Nanobody variants against a Gemmataceae TIGR03066 family protein

Target, a TIGR03066 family protein (possibly one domain of it): MSRLFSLSLLILSLSTAITLAQEKLDPKKLLGKWEPVDSKLTNLTLEFADKGKWTLTVEIMGKTEKAEGTYKLDGNKLEVTIAFAGQEQKEVLTVKKLTDTEFVTTDSKGKDEAFRRKK

Starting nanobody, numbered sequentially along the chain: QVQLQESGGGLVQAGGSLRLSCAASGSFTMVNFMTWYRQAPGKQREWVATMLRSGSTDYASSVEGRFTLSRDNAKNTVYLQMNSLKPEDTAVYYCNLYRMFSSYWGQGTQVTVSS

Computed backbone of the complex, before any changes:
């Protein structure tokens, strides 16, 4: 009985350590153009630029439409700010993965979204 | 978790009108694009219309002049007013939102236009 409880405490401790040992993000890898992996819309581009700017572009029937805002990446937390109805709105995403080719986020509602680098 | 519910579909005679609604369970504040698609049986999903966060709209040529997008930000709802309906407009209509950087889909609402 005591050995099973000790093993359970060890497993919990290891799980906590694994949770705290998160991948180091390189903010420079966020810069540039990304496209959603599973988008049903073609020609959708998310771009992160210098000075904390982002744009989201869709091309439909040869017409280009854009949305834009600002961002701040602090550790694995990506703060996104937009203007809506004359007021600023913020939401914080968790960056689950950021490599030269992959970008994965989780929003505050638990929704994952995956992107691949667009050349 | 954001959920979308389309409503307002039904059976209507050619030349008639319907108003579709797409209600979000969460706030529209971070929605970048609001898009309607439709799919008839055995056919590919077809783009119908898009509204940007700015309120700017764009329409497929097959519906331009007959369909109008609008929204009510207080109700977190987008509307598709469909006038001068034709049998060719018969389809399941799906709402899609890009909220922040994520895509959300409704379950669809059936529109049937009889001659």
């Amino acid at each position: 009985m005591s050995r099973l409880f000790s093993l359970s405490l060890l497993i919990l401790s290891l799980s906590t350590a694994i949770t705290l040992a998160q991948e180091k993000l390189d903010p420079k890898k966020l810069l540039g153009k990304w496209e959603p992996v599973d988008s049903k819309l073609t020609n959708l581009t998310l771009e992160f630029a210098d000075k904390g700017k982002w744009t989201l572009t869709v091309e439909i029937m040869g017409k280009t439409e854009k949305a834009e805002g600002t961002y701040k990446l602090d550790g694995n937390k990506l703060e996104v700010t937009i203007a809506f109805a004359g007021q600023e709105q913020k939401e914080v995403l968790t960056v689950k993965k950021l490599t030269d080719t992959e970008f994965v986020t989780t929003d505050s509602k638990g929704k994952d979204e995956a992107f691949r680098r667009k050349k | 978790q954001v959920q979308l519910q389309e409503s307002g579909g039904g059976l209507v005679q050619a030349g008639g009108s319907l108003r579709l609604s797409c209600a979000a369970s969460g706030s529209f504040t971070m929605v970048n694009f609001m898009t309607w698609y439709r799919q008839a049986p055995g056919k590919q999903r077809e783009w119908v219309a898009t509204m940007l966060r700015s309120g700017s709209t764009d329409y497929a040529s097959s519906v331009e002049g007959r369909f109008t997008l609008s929204r009510d930000n207080a109700k977190n709802t987008v509307y598709l007013q469909m006038n001068s309906l034709k049998p060719e407009d018969t389809a399941v209509y799906y709402c899609n939102l890009y909220r922040m950087f994520s895509s959300y889909w409704g379950q669809g609402t059936q529109v049937t236009v009889s001659s």

All structures and binding outcomes here are computed, not measured.

Variant 1 carries M30->L and F101->I. Binder M30, in CDR1, touches target V80, I82 and Q89, while F101, in CDR3, sits among target L46, F48, W54, V80, L93 and F115. The variant likely ranks alongside the incumbent, the starting design, which stays. The pose shifts, L30 trades target V80 for F84, and I101 loses F48 and F115. Both side chains remain hydrophobic, which may explain the tolerance.

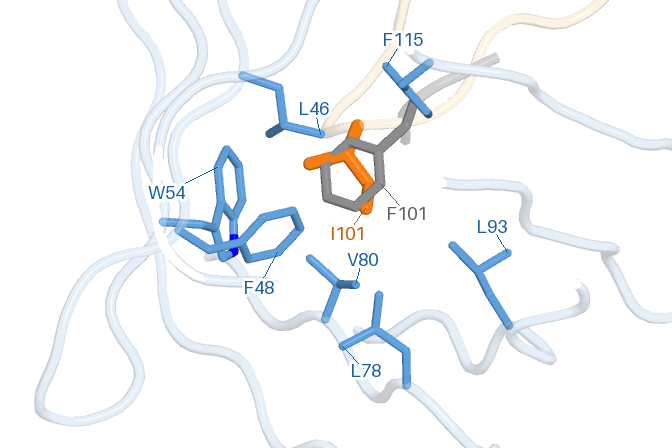
F101->I near target L46, W54, V80 and L93, with the old side chain gray, the new one orange and target residues blue. In every panel, a dashed line is a polar contact in that particular model; only those that persist from model to model count as bonds in the text.

Variant 2 combines T29->R, at a CDR1 residue touching target Q89, with F101->E, at the ring in the hydrophobic pocket. It is predicted to bind far worse than the incumbent. No reliable pose emerges. Burying a carboxylate among nonpolar residues is a plausible cause, though R29 may contribute.

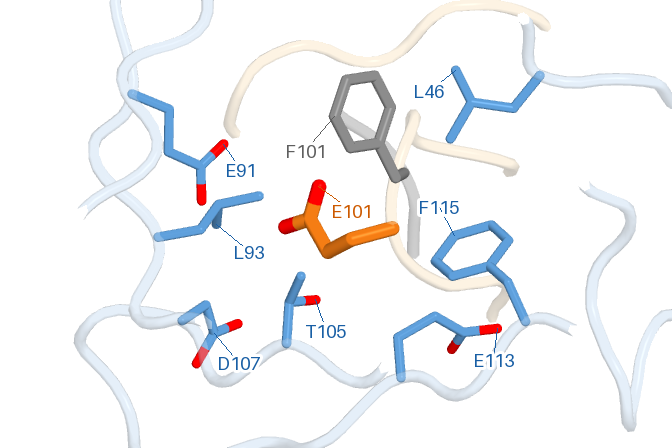
F101->E with target L46, L93 and F115.

Variant 3 makes N32->L and S103->G. Binder N32 contacts target L56 and A67, and the S103 backbone hydrogen-bonds to target K111. The modelled complex appears as stable as the incumbent's, and neither substitution is kept. L32 retains only L56, while G103 bonds to K111 and E113. Backbone bonds need no side chain, which probably makes glycine acceptable.

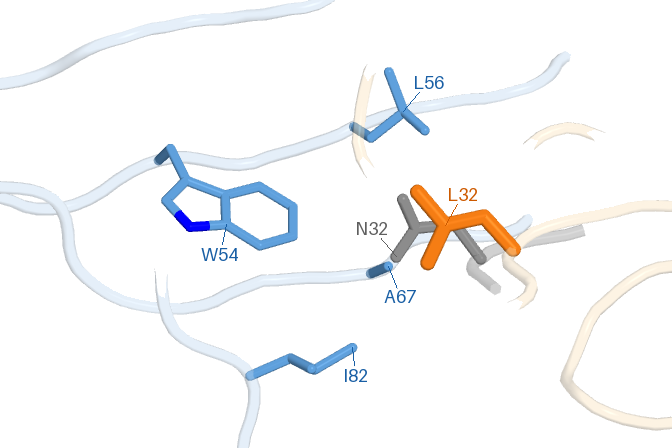
N32->L with target L56 and A67.

Variant 4 has F33->A, removing a CDR1 ring that rests on target L56 and V58, and F101->T in the pocket. The binder is predicted to hold the target less tightly than the incumbent does. Its placement is uncertain, but giving up both aromatic rings presumably costs buried hydrophobic surface.

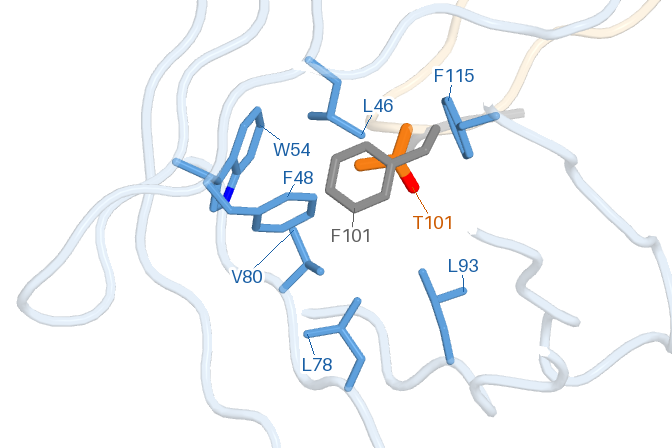
F101->T with target L46, F48, W54 and F115.

Variant 5 pairs M30->L, beside target V80, I82 and Q89, with F101->Y in the pocket. It likely ranks below the incumbent. No dependable pose is found. It differs from variant 1 only at binder position 101, suggesting that the pocket tolerates a buried hydroxyl less well than a smaller hydrocarbon.

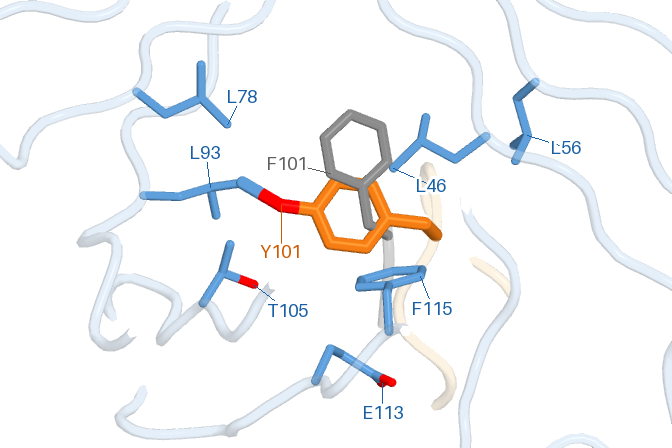
F101->Y with target L46, L93 and F115.

Variant 6 makes M100->G and S102->R in CDR3. M100 lies against target E91 and L93, and S102 against target K111. The variant is predicted to bind far better and becomes the incumbent. The pose shifts and G100 makes little contact. R102 lies along target L93, forms a salt bridge with D107, and hydrogen-bonds to T105 and the K111 backbone. Binder M30 gains target F84, Q87 and E88. Arginine plausibly anchors the loop while glycine lets it settle, but their effects are not separated.

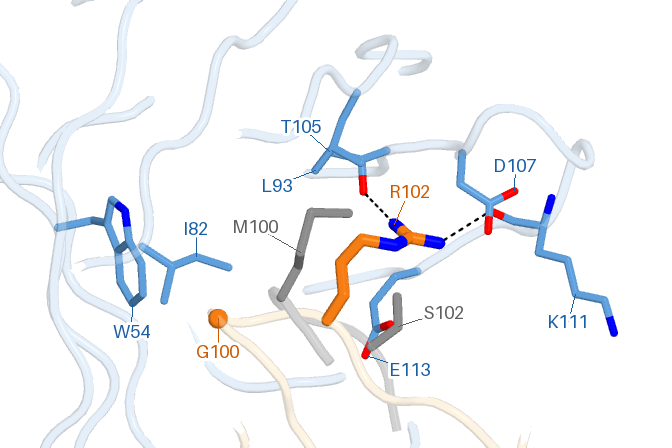
S102->R and M100->G with target W54, I82, L93, T105, D107 and K111.

Variant 7 carries Y98->F, at a CDR3 residue touching target L44 and L56, and R102->K, at the D107 salt bridge. The modelled complex appears far less stable than the incumbent's. F98 is left with almost no contact. K102 keeps the salt bridge but loses target L93, T105 and K111, so positive charge alone may not replace arginine's reach and hydrogen bonds.

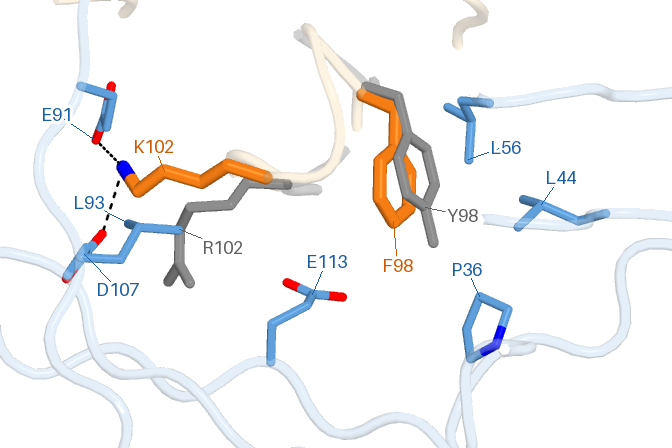
R102->K and Y98->F with target L44, L56, L93 and D107.

Variant 8 makes S54->R and S103->Y. Binder S54, in CDR2, has a backbone hydrogen bond to target E65, and S103 now bonds to target E113 through backbone and side chain. Predicted binding is less tight than the incumbent's. R54 only grazes E65, and Y103 exchanges the E113 bonds for a backbone bond to K111. Bulk may disturb the close approach these serines allow.

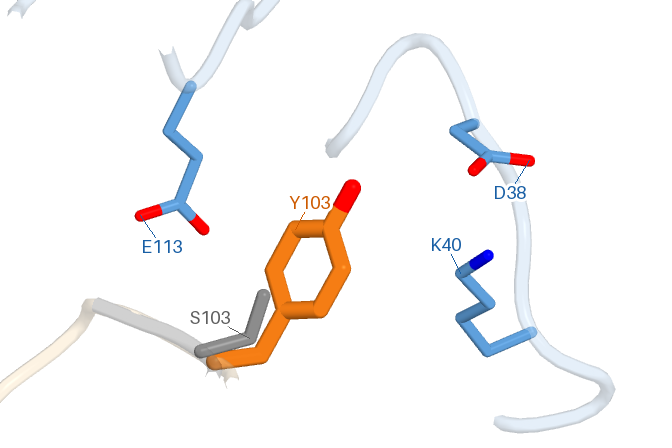
S103->Y with target K40 and E113.

Variant 9 combines M30->W, beside target I82, F84, Q87 and E88, with R102->Y at the T105 and D107 site. It likely ranks below the incumbent. W30 keeps its neighbors and adds target Q89. Y102 touches L93 and hydrogen-bonds to T105 and the D107 backbone, but cannot form a salt bridge. That loss may outweigh the added packing.

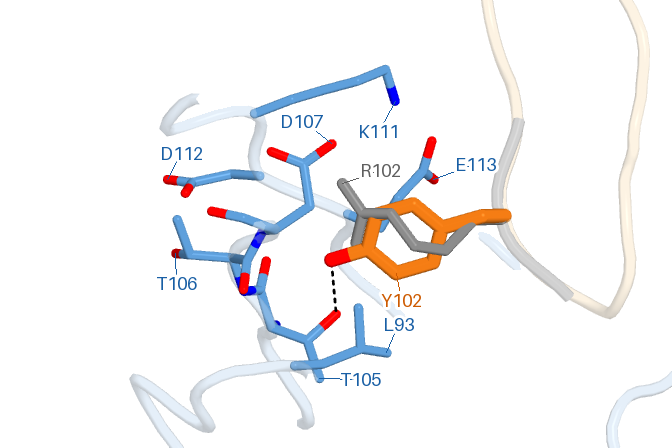
R102->Y with target L93, T105, D107 and E113.

Variant 10 changes CDR2 with T50->P and L52->E, whose original residues touch target I60 and E65 respectively. It is expected to bind worse than the incumbent. Neither new residue holds a lasting contact, the pose moves, and binder M30 leaves target F84, Q87 and E88. Proline may distort the strand, and glutamate may be repelled by E65.

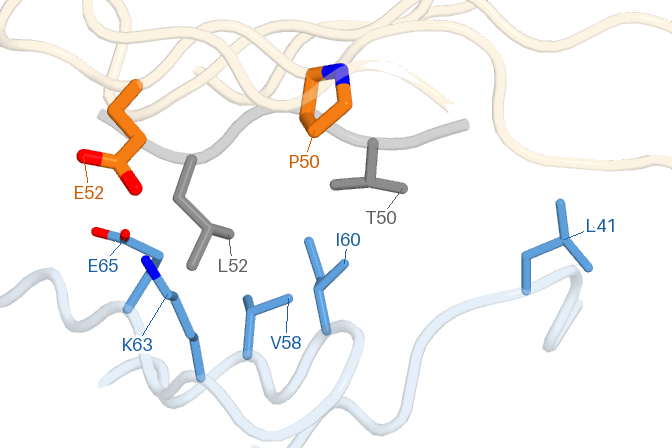
L52->E and T50->P with target V58, I60 and E65.

Variant 11 has S54->A, at the backbone bond to target E65, and F101->N, where the ring now also reaches target L56. The modelled complex appears far less stable than the incumbent's. The binder cannot be placed reliably. A polar amide in the hydrophobic pocket is the likelier culprit, although alanine is not tested alone.

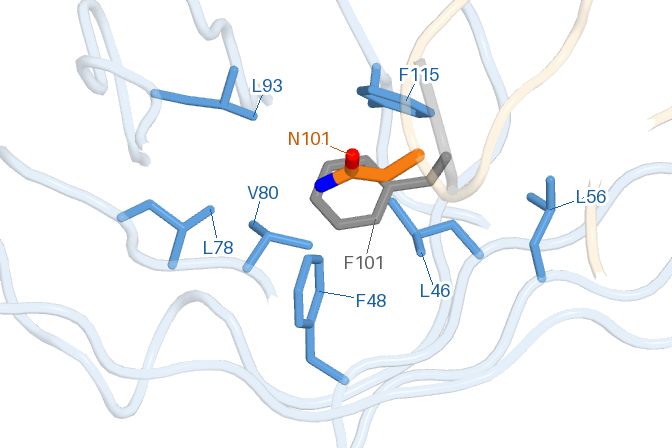
F101->N laid onto the earlier design's pose, with target L46, F48, V80 and F115.

Variant 12 makes F33->Y, against target L44 and V58, and R102->S, at the D107 salt bridge. The binder is predicted to hold the target far less tightly than the incumbent does. Y33 keeps the same neighbors, whereas S102 merely brushes target E91 and E113. The loss of arginine's network probably dominates, suggesting that G100 alone does not account for variant 6.

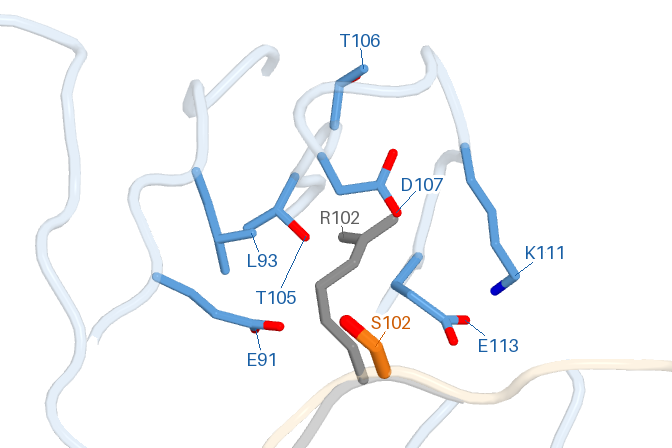
R102->S with target L93, T105, D107 and K111.

Variant 13 carries M30->L and D58->A. Binder M30 touches target I82, F84, Q87 and E88, and D58, in CDR2, touches target I60 and M61. The variant likely ranks far above the incumbent and replaces it. L30 gains target A83 and Q89 while leaving E88, and binder T29 reaches Q87. A58 keeps the same neighbors, so it may help by removing a charge from a nonpolar patch. Leucine may fit better too, but brought no gain in variants 1 and 5, where F101 also changed. Neither substitution can take sole credit.

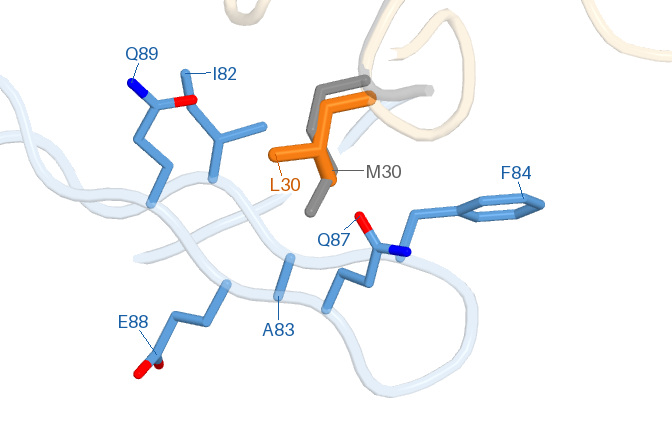
M30->L with target I82, A83, F84, Q87 and Q89.

Variant 14 makes S56->G and G100->Y. Binder S56 only skims target K63, and G100 lies loosely near target W54, L56 and I82. It is predicted to bind far worse than the incumbent. G56 has no persistent contact. Y100 meets target I82 and Q89, while binder L30 loses I82 and A83 and T29 loses Q87. The ring seems to crowd out CDR1.

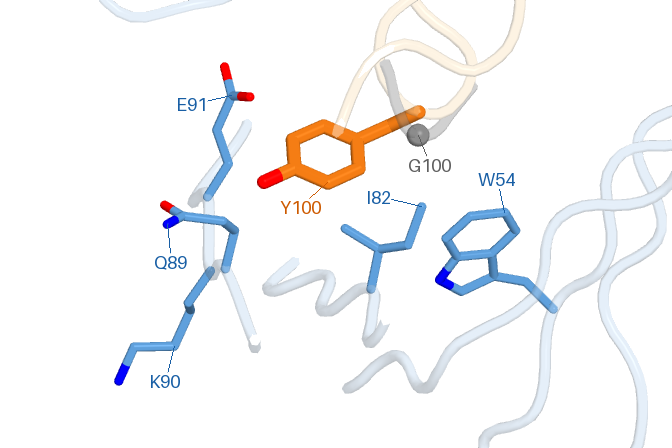
G100->Y with target W54, I82 and Q89.

Variant 15 pairs T57->D, at a CDR2 residue just reaching target K63, with G100->L, again near target I82. The modelled complex appears far less stable than the incumbent's. D57 gains a backbone bond to K63 and L100 touches target I82 and E91, but the same CDR1 contacts disappear. The repetition suggests that bulk at position 100 competes with binder L30 for I82.

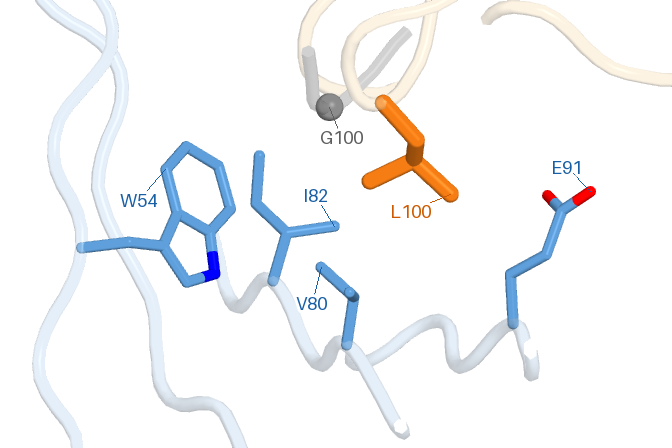
G100->L with target W54, I82 and E91.

Variant 16 combines T29->E, beside target Q87, with F101->I in the pocket. Predicted binding is less tight than the incumbent's. E29 adds a hydrogen bond to Q87, but I101 gives up target F48, L56 and F115, and L30 loses A83. Poorer pocket filling may matter, although variant 1 tolerated isoleucine, so E29 or the altered background could be responsible.

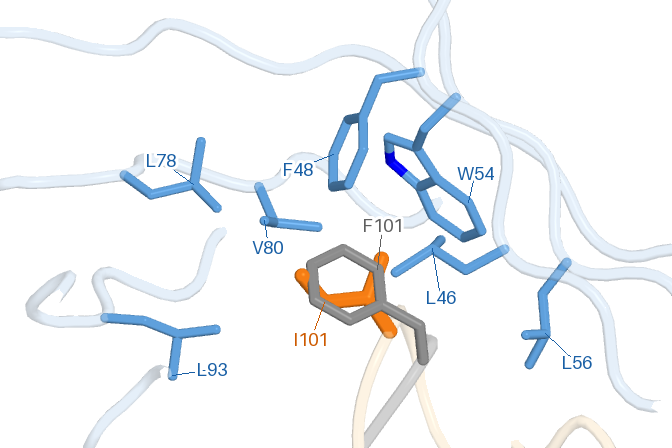
F101->I with target L46, F48, W54, L56 and L93.

Variant 17 makes S54->N and Y98->F. Binder S54 bonds to target E65 through backbone and side chain, and Y98 touches target L44 and L56. The variant likely ranks below the incumbent. N54 loses the side-chain bond to E65 but gains one to the target T64 backbone, and binder R53 gains a salt bridge with E65. F98 loses L56, as in variant 7, hinting that the hydroxyl helps position the ring, though its effect is never isolated.

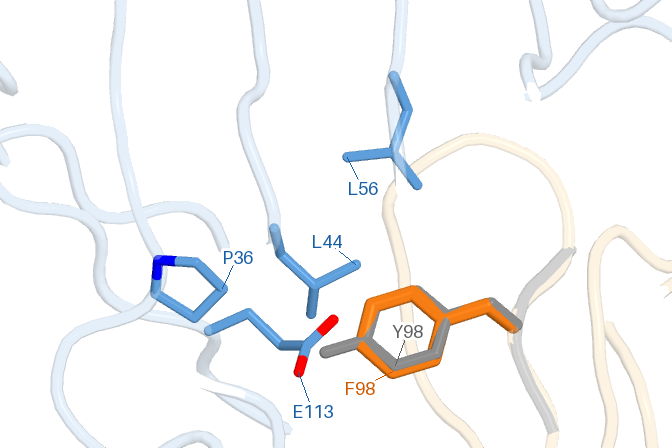
Y98->F with target L44, L56 and E113.

The best design overall is variant 13, carrying M30->L, D58->A, M100->G and S102->R. It is predicted to bind far better than the start, with a confidently modelled interface.

Final sequence: QVQLQESGGGLVQAGGSLRLSCAASGSFTLVNFMTWYRQAPGKQREWVATMLRSGSTAYASSVEGRFTLSRDNAKNTVYLQMNSLKPEDTAVYYCNLYRGFRSYWGQGTQVTVSS

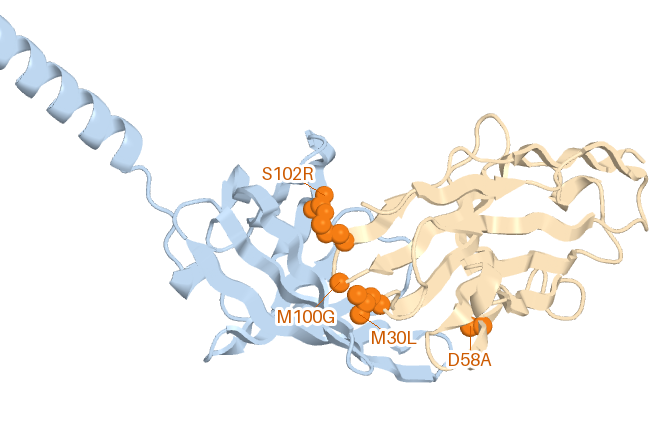
The final complex, with the target pale blue, the binder pale orange and side chains that differ from the start as orange spheres.

The predictions favor a binder that fills the target's hydrophobic pocket around L46, F48, W54, V80, L93 and F115 with phenylalanine at position 101. Beside it they favor arginine at 102, pairing with target D107 and bonding to T105 and K111, and glycine at 100, which appears to leave target I82 free for binder L30. Binder F33 and Y98 cover the nonpolar surface around target L44, A58 sits by target I60 and M61, and serines at 54 and 103 bond to target E65 and E113.

The predictions disfavor polar or charged groups at 101, bulk at 100, and lysine, tyrosine or serine at 102. They also caution against enlarging those serines or combining proline at 50 with an acid at 52. Because substitutions come in pairs, the preferences that recur across variants are the best supported.